Antibody Fv designs against the ATP synthase epsilon chain

The starting design is an antibody Fv that sits against a helical region of the ATP synthase epsilon chain from the Terrabacteria group. All structures here, and every gain, loss or tie in binding, are computed rather than measured.

Target: MAKIHCRIITPQKLYREFDSDILTIETTEGQRGILPNHMPLVASLVIGKLSSVLDGEREEYAITGGLFYFRENKAEILVDAIESKEEIDLARAEQAKNRAEERIQHKREDIDLRRAEVALKKALNRIRVSKL

Starting design: VH: QVQLQQSGAELMKPGASVKISCKATGYIFTLGAIEWVKQRPGHGLEWIGEINLIFDTIHYNEKFKGKATFTADKSSNTAYMQLSSLTSEDSAVYYCARLPLFSLFGSGYWGQGTSVTVSS VL: DIKMTQSPSSMYASLGERVTITCKASQDIKNFLNWFQQKPGKSPKTLIYRADNLEDGVPSRFSGSGSGQDYSLTISSLEYEDMGIYYCLQNNGLLYTFGSGTKLEIK

Predicted starting complex, target first:
Amino acid sequence: MAKIHCRIITPQKLYREFDSDILTIETTEGQRGILPNHMPLVASLVIGKLSSVLDGEREEYAITGGLFYFRENKAEILVDAIESKEEIDLARAEQAKNRAEERIQHKREDIDLRRAEVALKKALNRIRVSKL
Amino acid sequence: QVQLQQSGAELMKPGASVKISCKATGYIFTLGAIEWVKQRPGHGLEWIGEINLIFDTIHYNEKFKGKATFTADKSSNTAYMQLSSLTSEDSAVYYCARLPLFSLFGSGYWGQGTSVTVSS
Amino acid sequence: DIKMTQSPSSMYASLGERVTITCKASQDIKNFLNWFQQKPGKSPKTLIYRADNLEDGVPSRFSGSGSGQDYSLTISSLEYEDMGIYYCLQNNGLLYTFGSGTKLEIK
């Protein structure tokens, strides 16, 4: 059966390279399922979840946004930051959540509020992925 | 400061549908989740499901799939639960709530409850 | 689904007594355990979240403890206003589960 060949790349390194039967991504236009032989696609990724299934085994990742390129059964996934379900430190994610909440409670500038809301969403995303 | 204000009591006929509203004030609605909970006399609390506005996800307790449907109107900061094909077993008090994991700016909060009575 | 076994189902206690209510989960819930109090005719009120964090405005005589599968709510010195029904809720994963409740009555 055809597989998707996946490369996940951060600014610092090639994070992982693997095959997948199905990728599920969260884009600015919504959740998308990517199967082998899917049409070429370029999509902007949101702070959200990336899921991969290979031979019935599911892998879950928390990402902080990026770009998704797909062509000829190859997926290039460019993300600012990524952690697998297993890599997430729940205690640190909860501390990040608490810090972001304090900033929102005490901030009066729109720019600072938006940064704090983004930080909160990143922390909550890590927490929800860790629970899967 | 945070309030969840639910719609009023409903008296319904079997087979009908009812839509319960939950208006949120005092926090950023899209940075939270709303839980729906059923309480029948003598049966305690039952979790129906969650609408999560942070990530735009909905999860139902399997027992309530096909019975309950969640929606939200972000412009009015209001969540809704529709109950379909009502029977006497649906007679209960229904709560909306914010539970602590996705509860921002303090403690978890519960609405005042909406009584639904399904008469014969 | 994760099952929650709450004990006891009901109890009587005297004013000033130390009261302990327990919840056991069918699997590790990573301290995603919450406690609620419901007084007659009222909505539930959150007491404890994340196993051992006291909600603002809840008297310090309430405390939570436990980890893994085993969790407890303790009232260090029972007061008349503590009568009601207590529920635990696990919120680990996507599907949440309430315990069956503990009715607390004062002798």

Numbering runs sequentially along each chain, not by an antibody scheme. Binder residues are marked heavy or light, and unmarked residues are the target's.

In CDR-H2, heavy I54 and heavy F55 cover target K121 and L124, with heavy F55 also reaching N125 and R128. In CDR-H3, heavy L101 meets I127 and K131, heavy F102 meets L124, heavy L104 meets E101 and L120, and heavy F105 meets I104 and Q105. Light F32 rests against L90 and K131, light R50 forms a salt bridge with E94, and the backbone of light N91 hydrogen-bonds to K131.

Due to two light swaps, F to D at position 32 and L to I at position 94, the predicted interaction is badly undermined. The variant has no reliable placement on the target. Aspartate probably cannot replace the ring's broad contact with L90 and K131, though reshaping light L94, which lies against L132, may also matter.

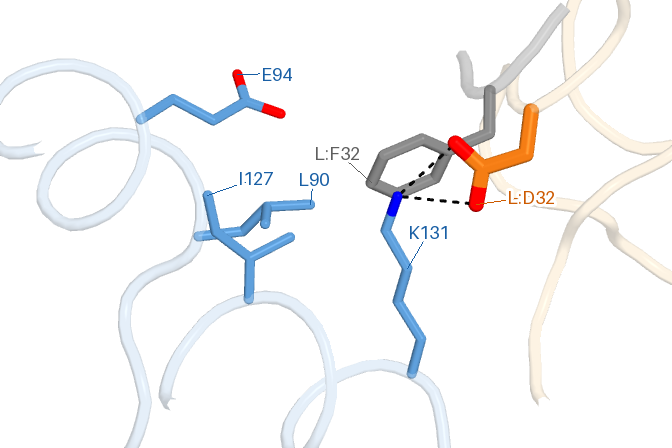
Light F to D at position 32 near target L90, E94, I127 and K131, with the old side chain gray, the new one orange and target residues blue. In every panel, a dashed line is a polar contact in that particular model; the text counts only contacts that most of the models share.

Carrying heavy L to R at position 31, heavy S to K at 103, light F to E at 32 and light Y to W at 96, the modelled complex appears far less stable than the starting design. No trustworthy pose emerges. Heavy L31 lies against E117 and heavy S103 grazes E101, so positive charges look plausible there, but the light F32 ring is lost too and the effects cannot be separated.

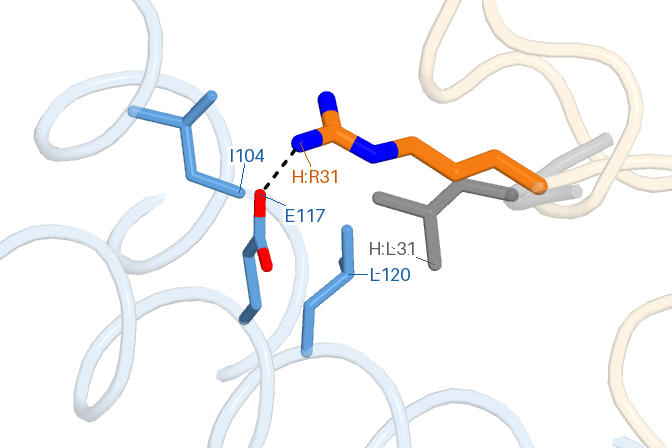
Heavy L to R at position 31, with target I104, E117 and L120.

The predicted effect of heavy L to R at position 31 with heavy I to N at 54 is strongly negative. Docking becomes uncertain. Both swaps replace hydrophobic side chains with polar ones, and asparagine is probably a poor partner for L124 and the carbon stem of K121.

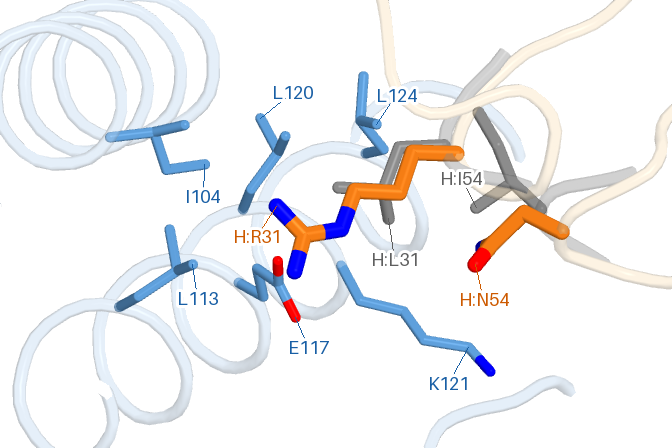
Heavy L to R at position 31 and I to N at 54, overlaid on the earlier pose near target E117, L120, K121 and L124.

The variant with light N to H at position 92 roughly keeps its predicted affinity and is not adopted. Asparagine only grazes K131, and histidine grazes both K131 and L132. Heavy F102 and the backbone of light G93 gain contact with K131 while heavy L31 leaves E117, changes that may cancel.

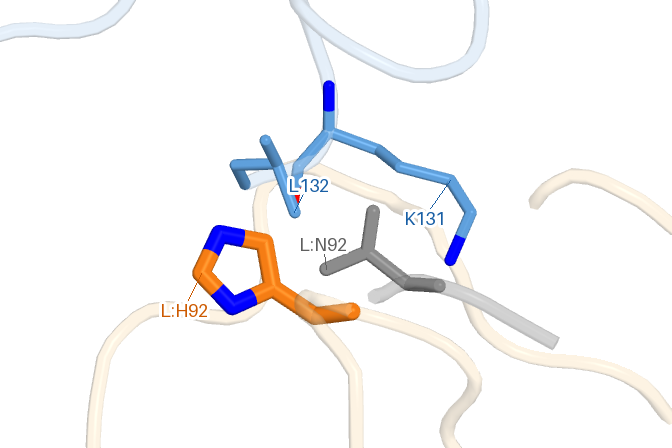
Light N to H at position 92, with target K131 and L132.

Heavy D to G at position 56 is classed as affinity-reducing in the prediction. Neither residue holds a steady target contact, so the cause looks indirect. Heavy L31 loses E117, but it also does so in the previous, neutral variant. Glycine may loosen CDR-H2 just beside heavy I54 and heavy F55.

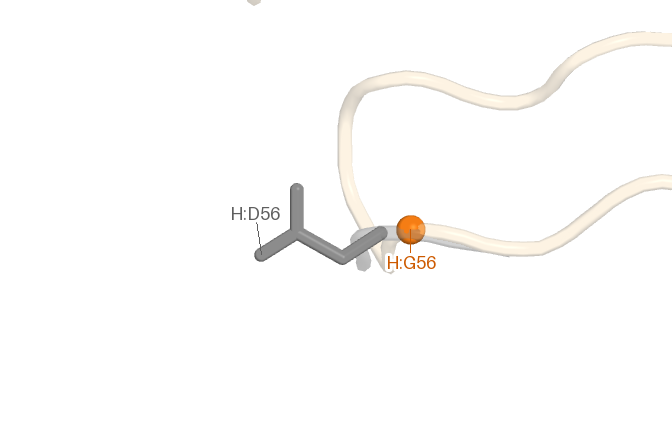
Heavy D to G at position 56, with no target residue close enough to draw.

Per the model, heavy F to Y at position 105 with light Y to G at 96 probably lowers affinity sharply. No convincing complex forms. The new hydroxyl may fit poorly where heavy F105 meets I104 and Q105. Light Y96 only brushes K131, but removing its ring could leave a cavity between the binder's loops.

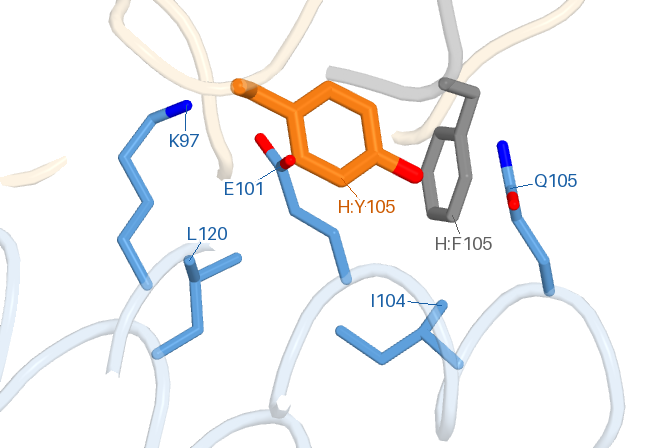
Heavy F to Y at position 105, overlaid on the earlier pose near target E101, I104 and Q105.

Due to heavy S to Q at position 103, heavy G to M at 106, light R to G at 50 and light N to S at 91, the computed interaction is severely weakened. The pose is unresolved. Glycine cannot make the salt bridge from light R50 to E94, a likely cost, and the larger heavy side chains may crowd CDR-H3.

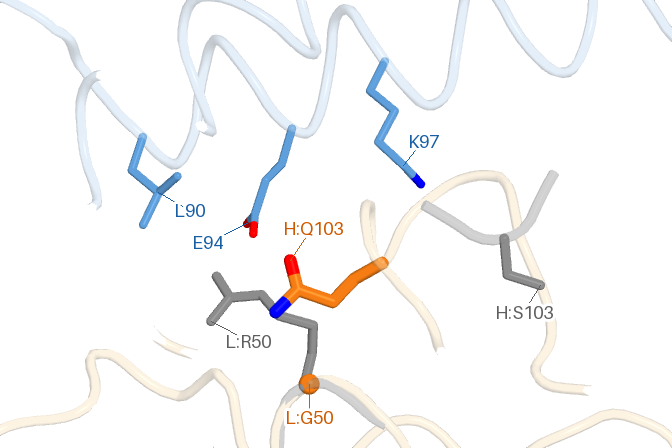
Light R to G at position 50 and heavy S to Q at 103, overlaid on the earlier pose near target L90, E94 and K97.

Carrying four heavy swaps, T to K at position 57, P to E at 100, L to V at 104 and F to L at 105, the modelled complex appears more stable than the starting design. Where threonine only brushes R128, heavy K57 reaches a target strand region, forming a salt bridge with E26 and a hydrogen bond to Q31. Heavy V104 trades E101 and L120 for Q105, heavy L105 lies against E101 and I104, and heavy E100 skims K131. Heavy S103 gains a hydrogen bond to E101, suggesting that smaller neighbours let the loop settle against the helix. No swap earns the credit alone, and all four go forward as the best design so far.

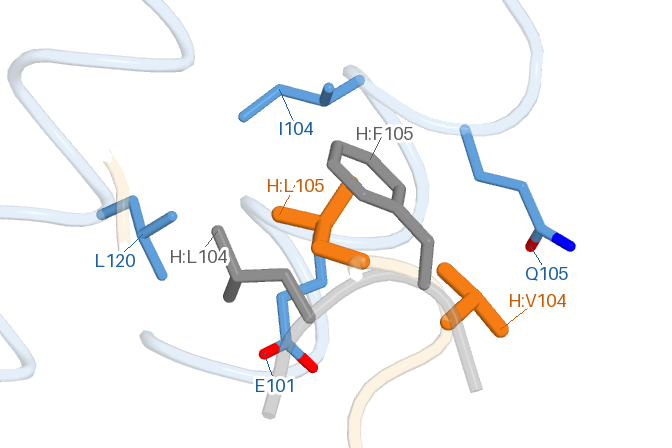
Heavy F to L at position 105 and L to V at 104, with target E101, I104, Q105 and L120.

The computed effect of heavy I to L at position 54, heavy F to E at 102, heavy S to A at 103 and light G to R at 93 is strongly negative. The Fv finds no dependable position. Alanine lacks the hydroxyl that heavy S103 offers E101, while the new glutamate may be repelled by E101 and the new arginine by K131.

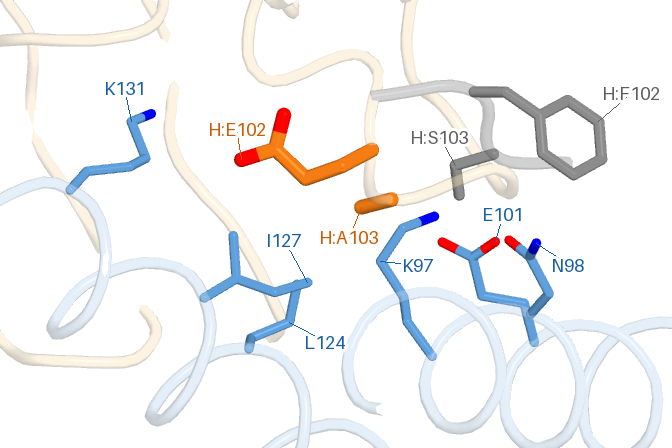
Heavy F to E at position 102 and S to A at 103, overlaid on the earlier pose near target K97, N98 and E101.

The variant with heavy F to V at position 102 and light N to D at 91 is predicted to keep about the same affinity, and is set aside. Heavy V102 only skims K97 and N98, losing the backbone hydrogen bond to K97, while heavy L105 picks up Q105. Light D91 keeps the hydrogen bond to K131, which uses the backbone and so needs no particular side chain. Light K30 comes near the like-charged K85.

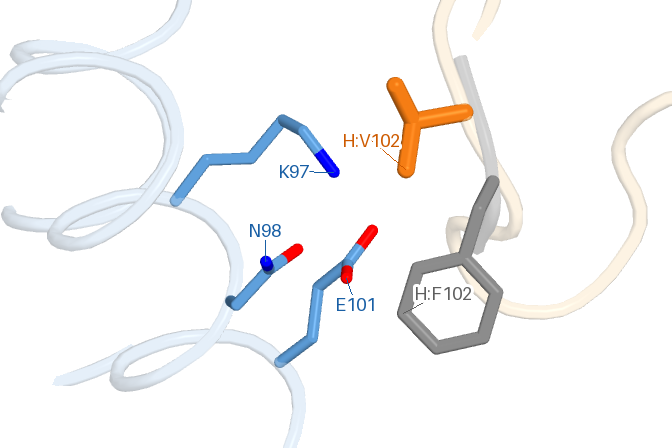
Heavy F to V at position 102, with target K97, N98 and E101.

Together, heavy F to P at position 55 and heavy S to R at 103 are predicted to be strongly affinity-reducing. No credible pose remains. Proline cannot span K121, L124, N125 and R128 as the ring does, and arginine may be too long for the place serine fills beside E101.

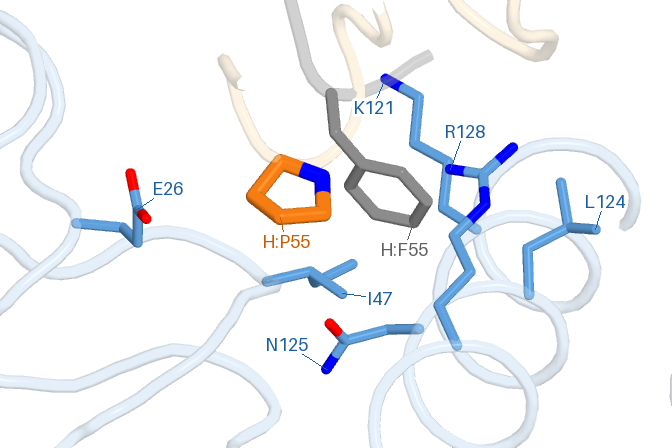
Heavy F to P at position 55, with target K121, L124, N125 and R128.

Per the model, heavy K to T at position 57 with heavy E to W at 100 probably leaves affinity about unchanged, so neither is kept. Threonine gives up the bonds to E26 and Q31, while tryptophan exchanges a slight touch on K131 for contact with L124. Either the new hydrophobic contact offsets the loss, or the lysine contributes little.

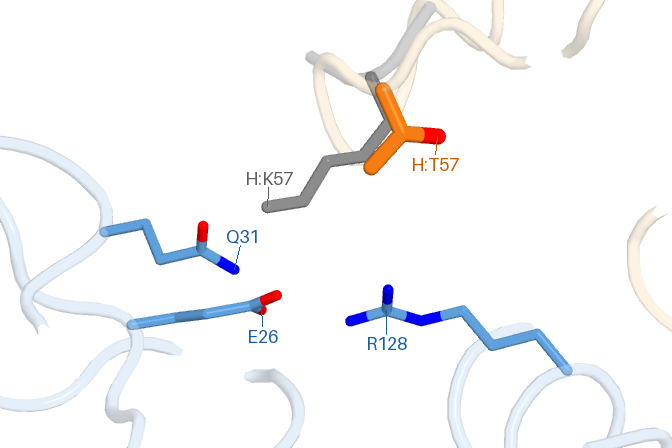
Heavy K to T at position 57, with target E26, Q31 and R128.

Due to heavy I to V at position 54, heavy F to Y at 102, light F to Q at 32 and light N to Y at 92, the predicted interaction is greatly undermined. Heavy Y102 adds contact with E94 and N98, and light Q32 hydrogen-bonds to E94 but leaves K131, which light Y92 only grazes. Heavy V54 touches K121 and L124 without the earlier backbone bond to K121, and heavy L105 loses E101 and I104. The new contacts apparently cannot repay those losses.

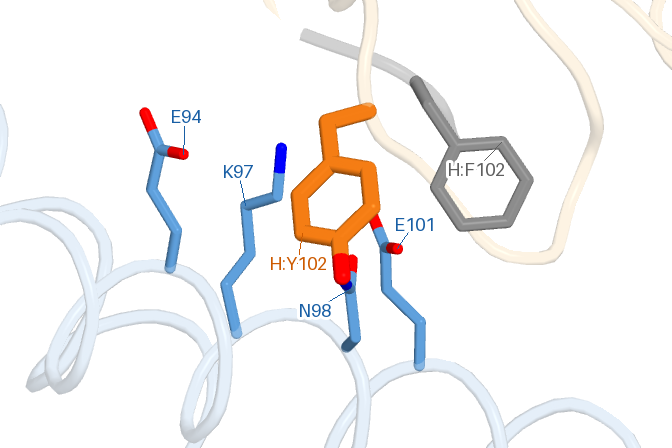
Heavy F to Y at position 102, with target E94, K97, N98 and E101.

Carrying light N to L at position 91, the modelled complex appears more stable than the best design so far, and the swap is kept. The backbone bond to K131 persists, and the gains lie in CDR-H3. The backbone of heavy V104 now hydrogen-bonds to E101 and Q105, and that of heavy L105 to E101, while heavy S103 loses its bond to E101. Leucine may act indirectly, supporting that loop in a better position.

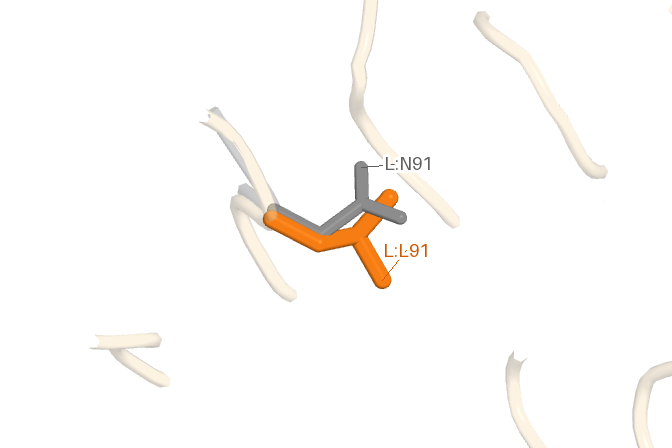
Light N to L at position 91, with no target residue close enough to draw.

The predicted effect of heavy E to L at position 100, heavy L to V at 101, heavy F to I at 102 and light L to I at 91 is strongly negative. Placement becomes unreliable. In the best design so far, heavy F102 spans K97, E101, L120 and L124, and the backbone of heavy L101 bonds to K97. Side chains that branch close to the backbone may distort this arrangement, although valine was tolerated at heavy 102 earlier.

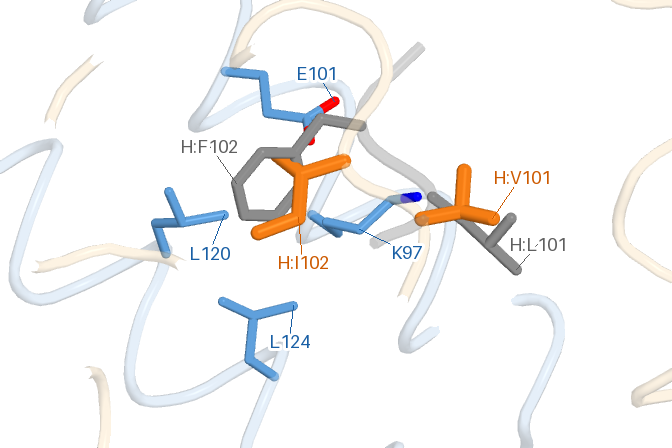
Heavy F to I at position 102 and L to V at 101, with target K97, E101, L120 and L124.

The variant with heavy I to F at position 54 and heavy L to F at 101 gains predicted affinity, and both swaps go forward. Heavy F54 retains the contacts with K121 and L124 and extends to L120, which heavy L31 releases. Heavy F101 keeps the backbone bond to K97, and light N92 settles against K131. Wider coverage of the leucine patch is a plausible cause, though neither swap is tested alone.

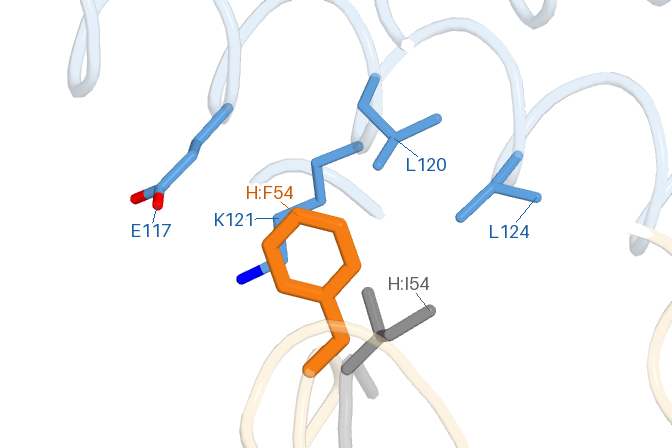
Heavy I to F at position 54, with target E117, L120, K121 and L124.

The combination of heavy F to Y at position 55, heavy E to G at 100, heavy V to I at 104 and light F to Y at 32 counts as strongly affinity-reducing in the model. No clear binding mode survives. The hydroxyls may be unwelcome where heavy F55 covers L124 and light F32 covers L90 and I127, while glycine and isoleucine could disturb the fit of CDR-H3 against E101.

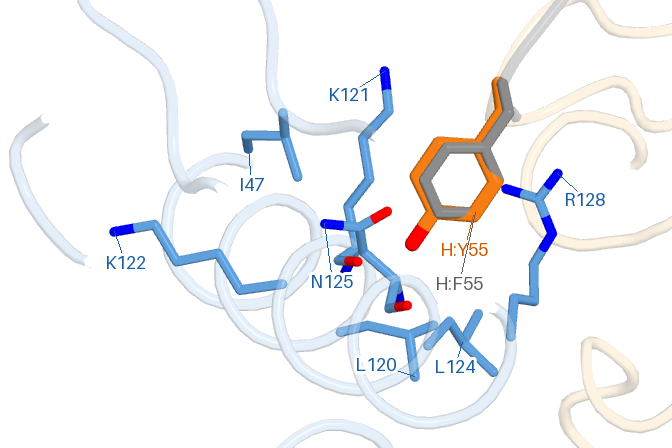
Heavy F to Y at position 55, overlaid on the earlier pose near target K121, L124, N125 and R128.

The best design overall adds heavy F54, K57, E100, F101, V104 and L105 and light L91 to the starting framework. It is predicted to bind far better than the start, with a confidently modelled interface.

Final design: VH: QVQLQQSGAELMKPGASVKISCKATGYIFTLGAIEWVKQRPGHGLEWIGEINLFFDKIHYNEKFKGKATFTADKSSNTAYMQLSSLTSEDSAVYYCARLEFFSVLGSGYWGQGTSVTVSS VL: DIKMTQSPSSMYASLGERVTITCKASQDIKNFLNWFQQKPGKSPKTLIYRADNLEDGVPSRFSGSGSGQDYSLTISSLEYEDMGIYYCLQLNGLLYTFGSGTKLEIK

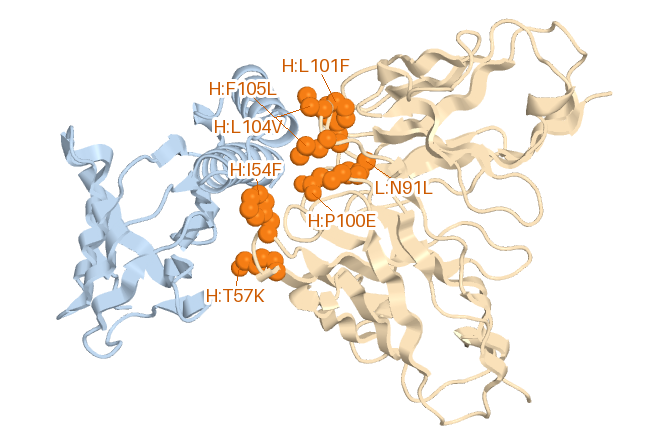
The final complex, with the target pale blue, the binder pale orange and side chains that differ from the start as orange spheres.

The predictions favor hydrophobic cover for the target's helices, edged by polar contacts. Phenylalanines at heavy 54, 55 and 102 cover the area around L120, K121 and L124, and another at light 32 covers L90, I127 and K131. At the tip of CDR-H3, serine, valine and leucine at heavy 103 to 105 accompany backbone hydrogen bonds to E101, seemingly helped by leucine at light 91, the only gain traced to a single swap. Arginine at light 50 pairs with E94, and lysine at heavy 57 pairs with E26, though it may be replaceable.

The predictions disfavor glycine at heavy 56. Every variant that alters light F32, heavy F55 or heavy S103, or puts arginine at heavy 31, also fares far worse, but always alongside other swaps, so these are cautions rather than separate rules. Although the target is rich in charged residues, adding an opposite charge at the expense of a hydrophobic contact brings no predicted gain in these variants.